# Substitutions in a nanobody against a ferritin-like protein

The target was a ferritin-like domain-containing protein from Acidobacteriota.

Target sequence: MSQQPAESAESLNTLLRAELAAVVAYQRALRSLDGRLDDDSEQVVGFAAGHQQSVAALQGCIRTLGGVPAARPGTPWSSFILLRDELSVQQLLDAEECGLADYEASLPSFDGEVRELVELELIPRQRQHVTALSRILIDICGV

Starting nanobody, numbered sequentially along the chain: QVQLQESGGGLVQPGGSLRLSCAASGTYFELSDMGWYRQAPGKERELVASIELLGDTDYAESVEGRFTISRDNVKNTLYLQMNSLKPEDTAMYYCRDLLFDSWGQGTQVTVSS

Here is the predicted structure of the unmutated complex.
């Protein structure tokens, strides 16, 4: 059913570590895209800003539950060892899809305001990133 | 483009305090590593403090324990709190965006009796 506050805080910290890794991945992506398309760079900044918002929301929720927010990224699918030529729109999309799946898998464990945060703010933001990156990838491939 | 503007410098007595601010404009502040540098007359510009995008900080040995770097990603502002100032801290202080290697114009700090 529902988790106790300490268990919820630890589950949220796992999600927070993934979001911190996403912010780092997007910083690396900005370096990689700097010489490409200016419109794509602005969308990437938007995605990075979205992950910063998710970090702030998770940190606040964890503190409200009496937990200590994680300060460092984890090593999930959403964090990458960046080789400049290999960090692509496809890799960002794959990482965003993994992050969305992680949120969806965790949702049944939450209730109350924690569940509302995940279901109504974090998942929709993550899904918007997936949709937007899918469209960018289609445009690059000419389909 | 990133544009950086420092403020908060001035004249202060030894042992005093100042807080420098660096207002950033542009699309990348919250994703950049940032730093404060200083240059005294006739000397090379040196790193004073840096802060990574996730908040990890580093300090020059000469200022550690006296200076504190911080950032406010909502206001796009970098700060340097300088306590226990010494005459040796007299310099022009510069804000730097380490992602795009952009510099501010500088703000003068003068510590003298």
């Amino acid at each position: 059913m529902s988790q106790q506050p300490a268990e919820s805080a630890e589950s949220l910290n796992t999600l927070l570590r993934a979001e911190l890794a996403a912010v780092v991945a997007y910083q690396r992506a900005l370096r990689s895209l700097d010489g490409r398309l200016d419109d794509d760079s602005e969308q990437v900044v938007g995605f990075a800003a979205g992950h910063q918002q998710s970090v702030a929301a998770l940190q606040g929720c964890i503190r409200t539950l009496g937990g200590v927010p994680a300060a460092r990224p984890g090593t999930p699918w959403s964090s990458f060892i960046l080789l400049r030529d290999e960090l692509s729109v496809q890799q960002l999309l794959d990482a965003e899809e993994c992050g969305l799946a992680d949120y969806e898998a965790s949702l049944p464990s939450f209730d109350g305001e924690v569940r509302e945060l995940v279901e109504l703010e974090l998942i929709p933001r993550q899904r918007q990133h997936v949709t937007a990156l899918s469209r960018i990838l289609i445009d690059i491939c000419g389909v | 483009q990133v544009q950086l503007q420092e403020s908060g410098g001035g004249l202060v007595q030894p042992g005093g305090s100042l807080r420098l601010s660096c207002a950033a404009s542009g699309t990348y502040f919250e994703l950049s590593d940032m730093g404060w540098y200083r240059q005294a007359p006739g000397k090379e510009r040196e790193l004073v403090a840096s802060i990574e995008l996730l908040g990890d900080t580093d300090y020059a040995e000469s200022v550690e324990g006296r200076f504190t770097i911080s950032r406010d990603n909502v206001k796009n502002t970098l700060y340097l709190q300088m306590n226990s100032l010494k005459p040796e801290d007299t310099a022009m202080y510069y804000c730097r965006d380490l992602l795009f290697d952009s510099w501010g114009q500088g703000t003068q700090v003068t510590v003298s009796s």

Every structure and binding effect here was inferred by computation, and none was observed in an experiment.

## L31V, D33P and E52D

In the starting binder, L31 of CDR1 lay against target A48 and made a backbone hydrogen bond to target Q27. Binder D33 grazed that glutamine, while E52 of CDR2 had no steady partner.

On this binder, the three substitutions were predicted to loosen binding, and the starting design remained the incumbent. The candidate had no reliable pose, so its contacts could not tell us why.

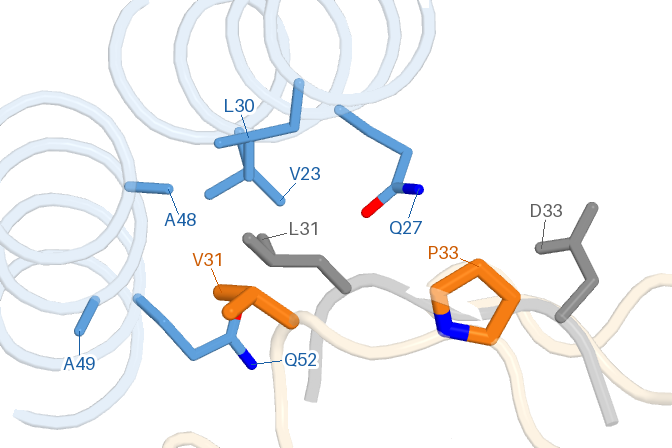
L31V and D33P near target Q27, A48 and Q52, with old side chains in gray, new ones in orange and target residues in blue. Each close-up shows one of several predicted models, with close polar atoms joined by dashes; the text goes by what most predictions agree on, which may be fewer bonds.

## S32A, L53R and L54Y

Binder S32 only brushed target Q27. In CDR2, L53 rested on target V23 and Q27, and L54 on target V24 and P73.

The computed result was weaker binding, and the candidate was dropped. No clear pose emerged, although a long, charged arginine may have been a poor neighbour for the nonpolar target V23.

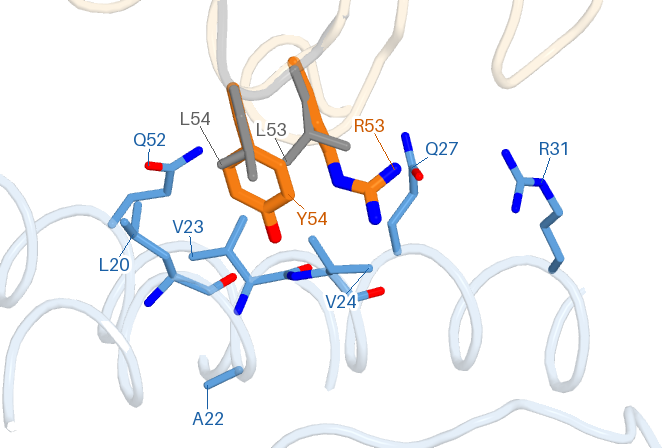
L54Y and L53R, overlaid on the earlier pose, near target V23, V24 and Q27.

## L31V, D33P and L98G

The two CDR1 substitutions returned, again replacing a leucine that touched target A48 and Q27 and an aspartate that grazed Q27. This time they came with a change at binder L98, a CDR3 residue with no lasting target contact.

The computational guess was that this set strengthened binding, and it became the incumbent. The pose shifted. Binder V31 kept the backbone bond to target Q27 and nestled among target L30, V45, A48, A49 and Q52, while binder P33 and G98 made only glancing contacts. Binder Y28 reached target L33, G35 and the backbone of R36. In exchange, binder E30 lost its backbone bond to target Q52, and L54 left target V24 and P73.

A compact valine probably suited this shallow, largely nonpolar patch. Yet the same CDR1 pair had fared worse alongside E52D, so L98G may have helped, E52D may have hurt, or both.

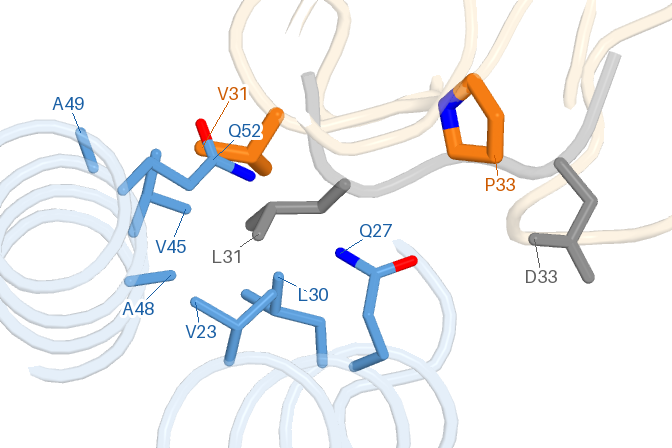
L31V and D33P near target Q27, L30, V45, A48, A49 and Q52.

## L53S and L54Y

In the new incumbent, binder L53 leaned on target V23 and Q27, and L54 on target V23 and V55.

In the model, this pair seemed to help binding, and both were carried forward. Binder S53 hydrogen-bonded to target Q27 and Q52, with a backbone bond to Q52 as well. Binder Y54 lay against target L20 and made a backbone bond to Q59. Elsewhere, the binder's Y28 lost target G35 and R36, and V31 lost target L30. A small hydroxyl plausibly matched the two glutamine amides better than leucine had, though the new ring could share the credit.

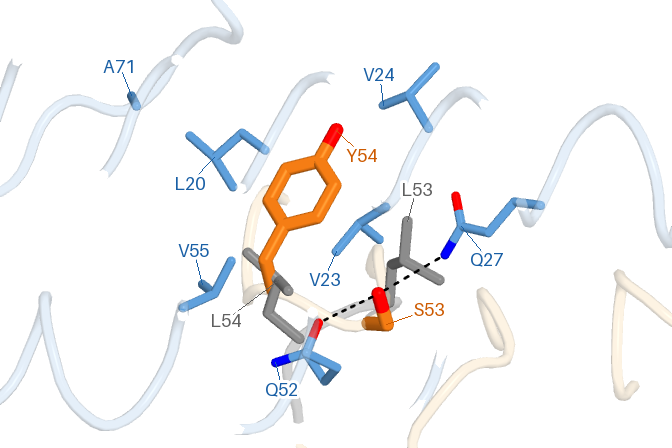
L54Y and L53S near target L20, V23, Q27, Q52 and V55.

## V31M, S53Y and Y54L

Binder V31 sat on target A48 and A49, with a backbone bond to Q27. Binder S53 bridged target Q27 and Q52, and Y54 touched target L20 and Q59.

According to the prediction, these substitutions made the binder far worse at holding the target, and the incumbent stayed. The candidate could not be placed reliably. Methionine and tyrosine may have crowded sites that valine and serine had fitted closely.

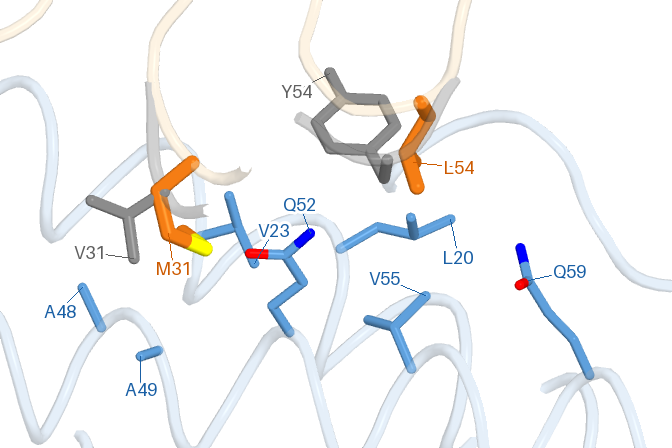
V31M and Y54L near target L20, A48, A49 and Q59.

## Y28S and Y54H

This candidate replaced two binder tyrosines: Y28, which covered target L37 and V45, and Y54, which met target L20 and Q59.

Placed in the incumbent, the pair shifted predicted binding very unfavorably and was discarded. There was no trustworthy pose to inspect, but both replacements were smaller and more polar, and probably offered less to the target's hydrophobic side chains.

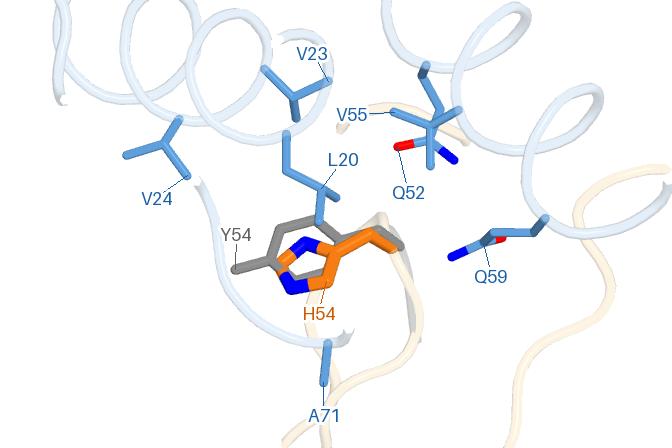
Y54H, overlaid on the earlier pose, near target L20, V23, V55 and Q59.

## Y28L, Y54K and L99V

Here all three binding loops changed. Binder Y28 had touched target L37 and V45, Y54 had touched target L20 and Q59, and L99 had lain against target Q27 and L30.

With these substitutions, the binder was expected to hold the target much more loosely, so none was kept. The pose was uncertain. Losing two rings, shortening a leucine and putting a charge beside target L20 could each have contributed.

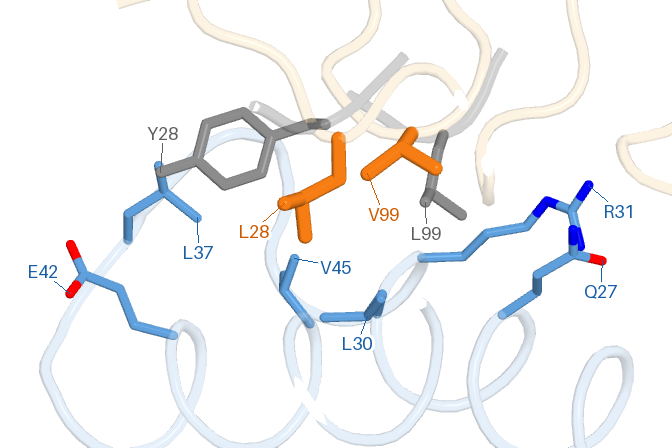
Y28L and L99V, overlaid on the earlier pose, near target Q27, L30, L37 and V45.

## Y28M and Y54A

The binder's tyrosines were exchanged again, Y28 from its place on target L37 and V45, and Y54 from beside target L20 and Q59.

The computation gave much weaker binding, leaving the incumbent in place. No dependable pose was found. Both replacements were nonpolar, which suggested that size or ring shape mattered, beyond hydrophobicity, at one or both positions.

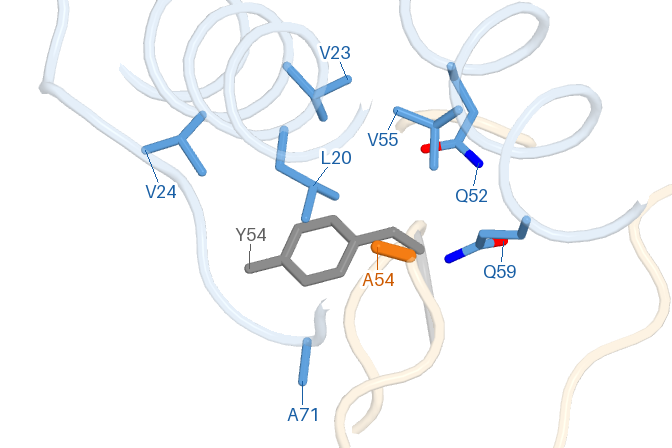
Y54A, overlaid on the earlier pose, near target L20, V23 and V55.

## S53L and L99I

Binder S53 had hydrogen-bonded to target Q27 and Q52, while L99 rested on target Q27 and L30.

The model's guess was that this pair greatly weakened binding, and it was set aside. Binder L53 lay on target V23 and Q27 without the serine's hydrogen bonds, and the backbone bonds from binder V31 to target Q27 and from binder Y54 to target Q59 also vanished. Binder I99 touched target L30 and R31, with a backbone bond to R31. Binder Y28 regained target G35 and R36, and E30 met target V45.

Those gains apparently could not replace the polar network. That made S53L the likelier cause, although it was not tested alone.

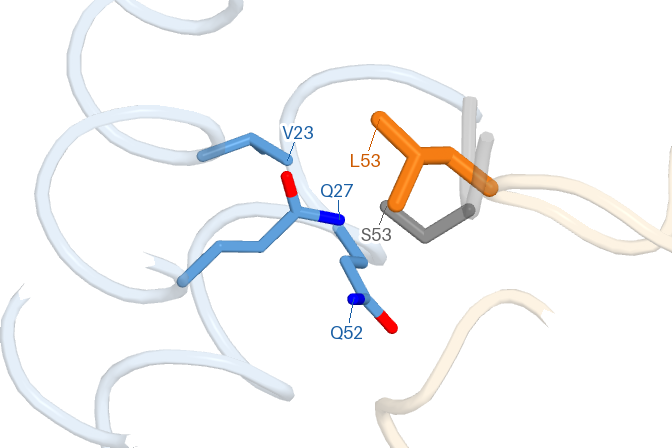
S53L near target V23, Q27 and Q52.

## V31Y, Y54F and G98F

Binder V31 occupied the patch at target A48 and A49 and bonded to Q27. Binder Y54 met target L20 and Q59, and G98 just reached target R31.

In the calculation, this set seemed to hurt binding badly, and it was rejected. Without a credible pose the cause stayed open, but large rings in place of valine and glycine may simply have lacked room.

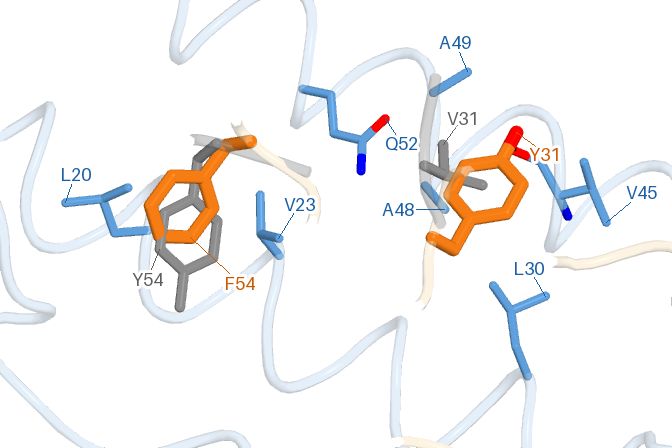
V31Y and Y54F near target L20, V23, A48 and A49.

## Y54G and L99V

Binder Y54 lay on target L20 with a backbone bond to Q59, and binder L99 pressed against target Q27 and L30.

The prediction made this candidate much worse at holding the target, and the incumbent stood. It had no well-defined pose. Both substitutions removed nonpolar surface, and glycine may also have made CDR2 too flexible.

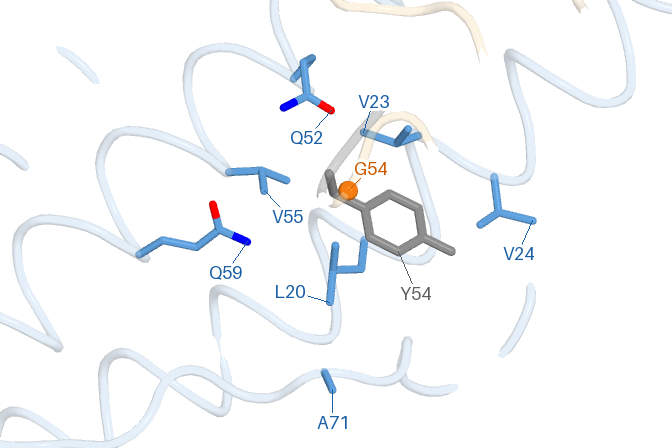
Y54G, overlaid on the earlier pose, near target L20, V23, V55 and Q59.

## Y28I, P33D and S53L

Binder Y28 covered target L37 and V45, P33 skimmed target Q27 and R31, and S53 bonded to target Q27 and Q52.

Introduced into the incumbent, these substitutions moved modelled binding sharply for the worse and were not kept. No placement was convincing. Leucine could not supply the serine's side-chain hydrogen bonds, which was one plausible cost, and the lost ring at binder position 28 was another.

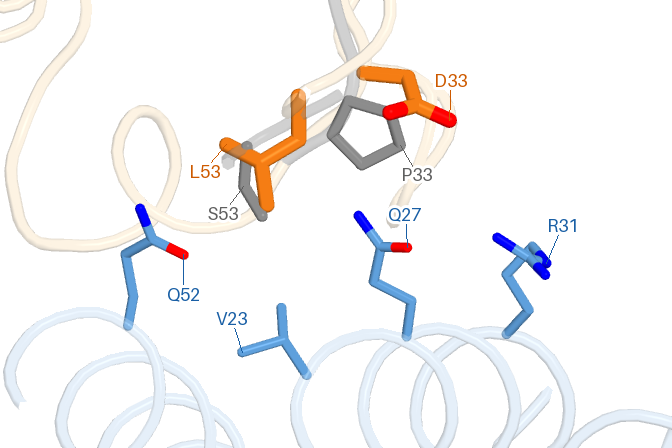
S53L and P33D near target V23, Q27, R31 and Q52.

## P33T, Y54F and L99I

Binder P33 made only light contact with target Q27 and R31. Binder Y54 touched target L20 and Q59, and L99 sat on target Q27 and L30.

On this binder, the trio was predicted to tighten binding, and the candidate became the incumbent. Binder T33 hydrogen-bonded to target Q27. Binder F54 gave up the backbone bond to target Q59 but spread across L20, V23, Q52 and V55, and binder I99 added target R31 to the leucine's contacts. New hydrogen bonds joined binder Y28 to target D34 and, through the backbone, binder V31 to target Q52. Binder E30 met target V45, while S53 kept only its side-chain bond to target Q52.

Threonine may have taken over the serine's role at target Q27, while a ring without a hydroxyl settled better into the hydrophobic patch. Y54F and L99I had each appeared in a much poorer candidate, so their company evidently mattered, and no single substitution could claim the gain.

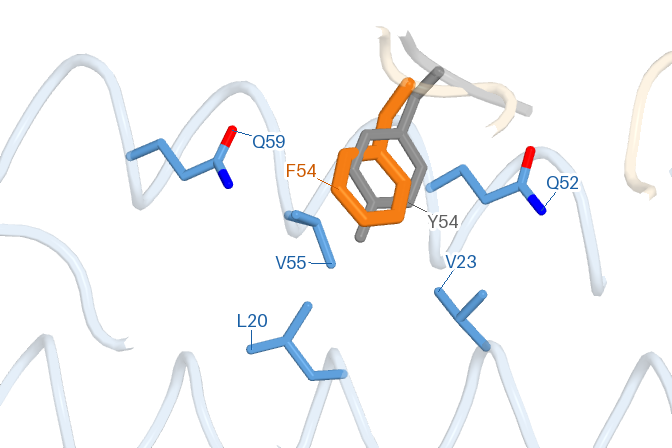
Y54F, with the old binder overlaid on the new pose, near target L20, V23, Q52 and V55.

## V31L and S53Y

Binder V31 now made backbone bonds to target Q27 and Q52 and fitted against A48, A49 and Q52. Binder S53 also bonded to target Q52.

Computed binding was far weaker, and the incumbent was retained. The pose was unresolved, but both substitutions added bulk around target Q52, so crowding was a reasonable inference. Leucine had been accommodated at binder position 31 in the starting design, though in a different pose.

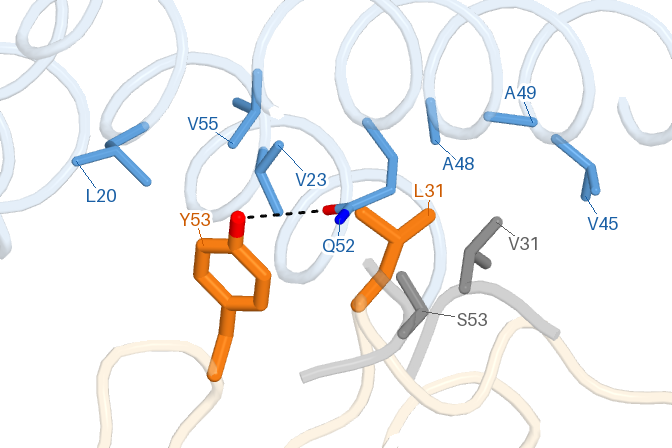
V31L and S53Y near target V23, A48, A49 and Q52.

## S32Q, I99N and F100K

Binder S32 grazed target Q27. In CDR3, I99 lay along target Q27, L30 and R31, and F100 against target R31 and D34.

The computed estimate was that this set weakened binding severely, and it went no further. No reliable pose remained. Two hydrophobic side chains had become polar, and the lysine may also have been repelled by target R31.

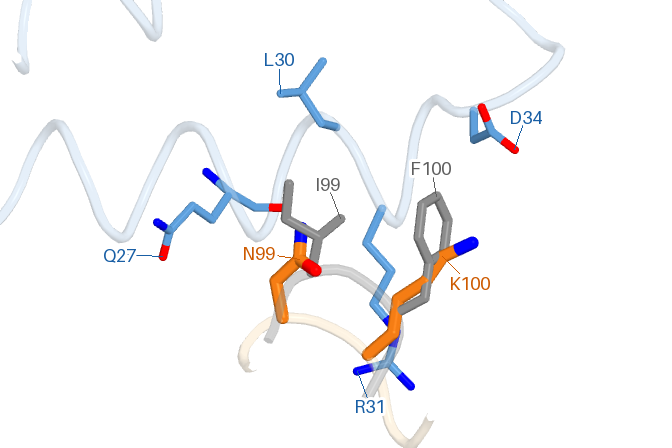
I99N and F100K, overlaid on the earlier pose, near target Q27, L30, R31 and D34.

## E30I and S32L

Binder E30 rested on target V45, and S32 was only just in reach of target Q27.

As modelled, the pair seemed to hurt binding greatly, and it was dropped. Binder I30 moved onto target A49 and Q52, while L32 found no steady partner. Binder Y28 traded target L30 and its bond to D34 for L37, and binder V31 lost its backbone bond to target Q52. Binder S53 regained target Q27 and F100 reached target L30, apparently without compensating. The added hydrophobic bulk may have pulled CDR1 out of its favorable arrangement.

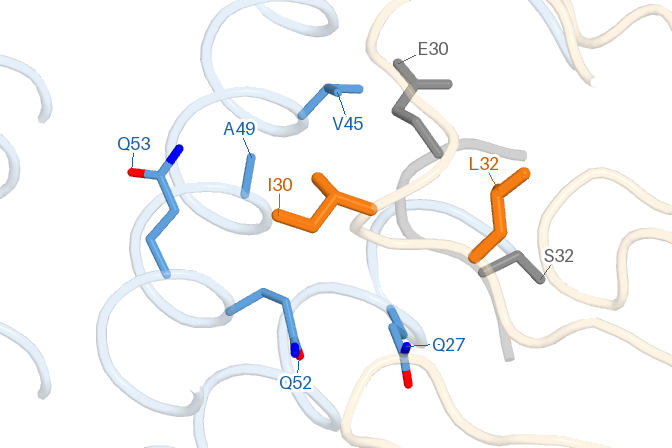
E30I and S32L near target Q27, V45, A49 and Q52.

## Y28K, S53H and D101Q

Binder Y28 lay on target L30 and V45 and hydrogen-bonded to D34. Binder S53 bonded to target Q52, and D101 brushed target R31.

According to the prediction, this candidate held the target far less well, so the incumbent stayed. Its pose was unclear. Lysine might have paired with target D34 but lacked the tyrosine's flat face, and histidine may have been too large for the serine's place.

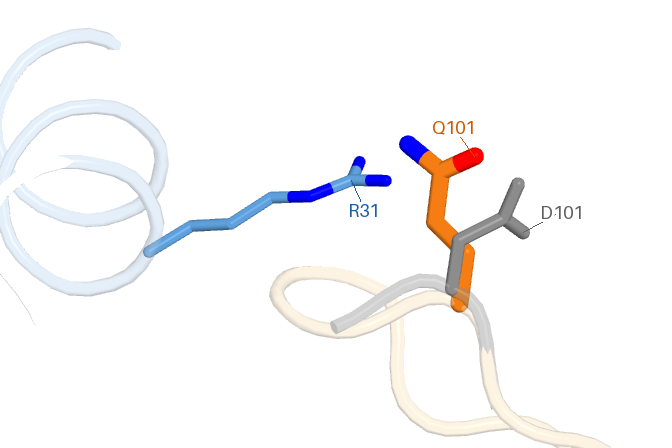
D101Q, overlaid on the earlier pose, near target R31.

## Y28K, V31Y and T33D

All three substitutions fell in CDR1. Binder Y28 touched target L30, V45 and D34, V31 engaged target Q27, A48, A49 and Q52, and T33 bonded to target Q27.

Placed in the incumbent, they shifted predicted binding very unfavorably and were rejected. With no secure pose, we could only suspect the lost ring at 28, crowding at 31, or a charge replacing the hydroxyl at 33.

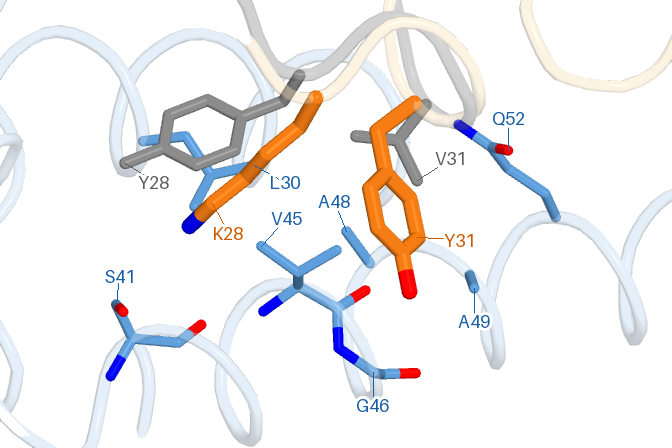
V31Y and Y28K, overlaid on the earlier pose, near target L30, V45, A48, A49 and Q52.

## L31V, D33T, L53S, L54F, L98G and L99I together

The best design carried these six substitutions. It was predicted to bind far better than the starting nanobody, with moderate confidence in the modelled interface.

Final sequence: QVQLQESGGGLVQPGGSLRLSCAASGTYFEVSTMGWYRQAPGKERELVASIESFGDTDYAESVEGRFTISRDNVKNTLYLQMNSLKPEDTAMYYCRDGIFDSWGQGTQVTVSS

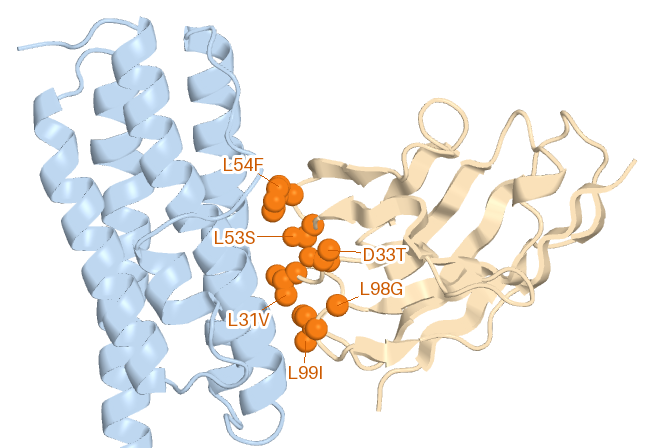
The whole final complex, with the target in pale blue, the binder in pale orange and side chains that differ from the start as orange spheres.

So what did this target want? On its mostly helical surface, the predictions favored small binder residues around target Q27 and Q52: a compact valine at 31 against target A48 and A49, and hydrogen-bonding hydroxyls at 33 and 53.

Around that center, they favored larger nonpolar side chains. These were an aromatic ring at binder position 54 over target L20, V23 and V55, a tyrosine at 28 reaching target L30, V45 and D34, and isoleucine and phenylalanine at 99 and 100 along target L30, R31 and D34. Binder E30 on target V45 and a hydrogen bond from binder D56 to target Q59 completed the interface.

The predictions disfavored candidates that added bulk at binder positions 31 or 53, gave up the tyrosine at 28, put small or charged residues at 54, made 99 and 100 polar, or made 30 and 32 large and hydrophobic. Since every candidate changed several residues, these preferences were best supported in combination.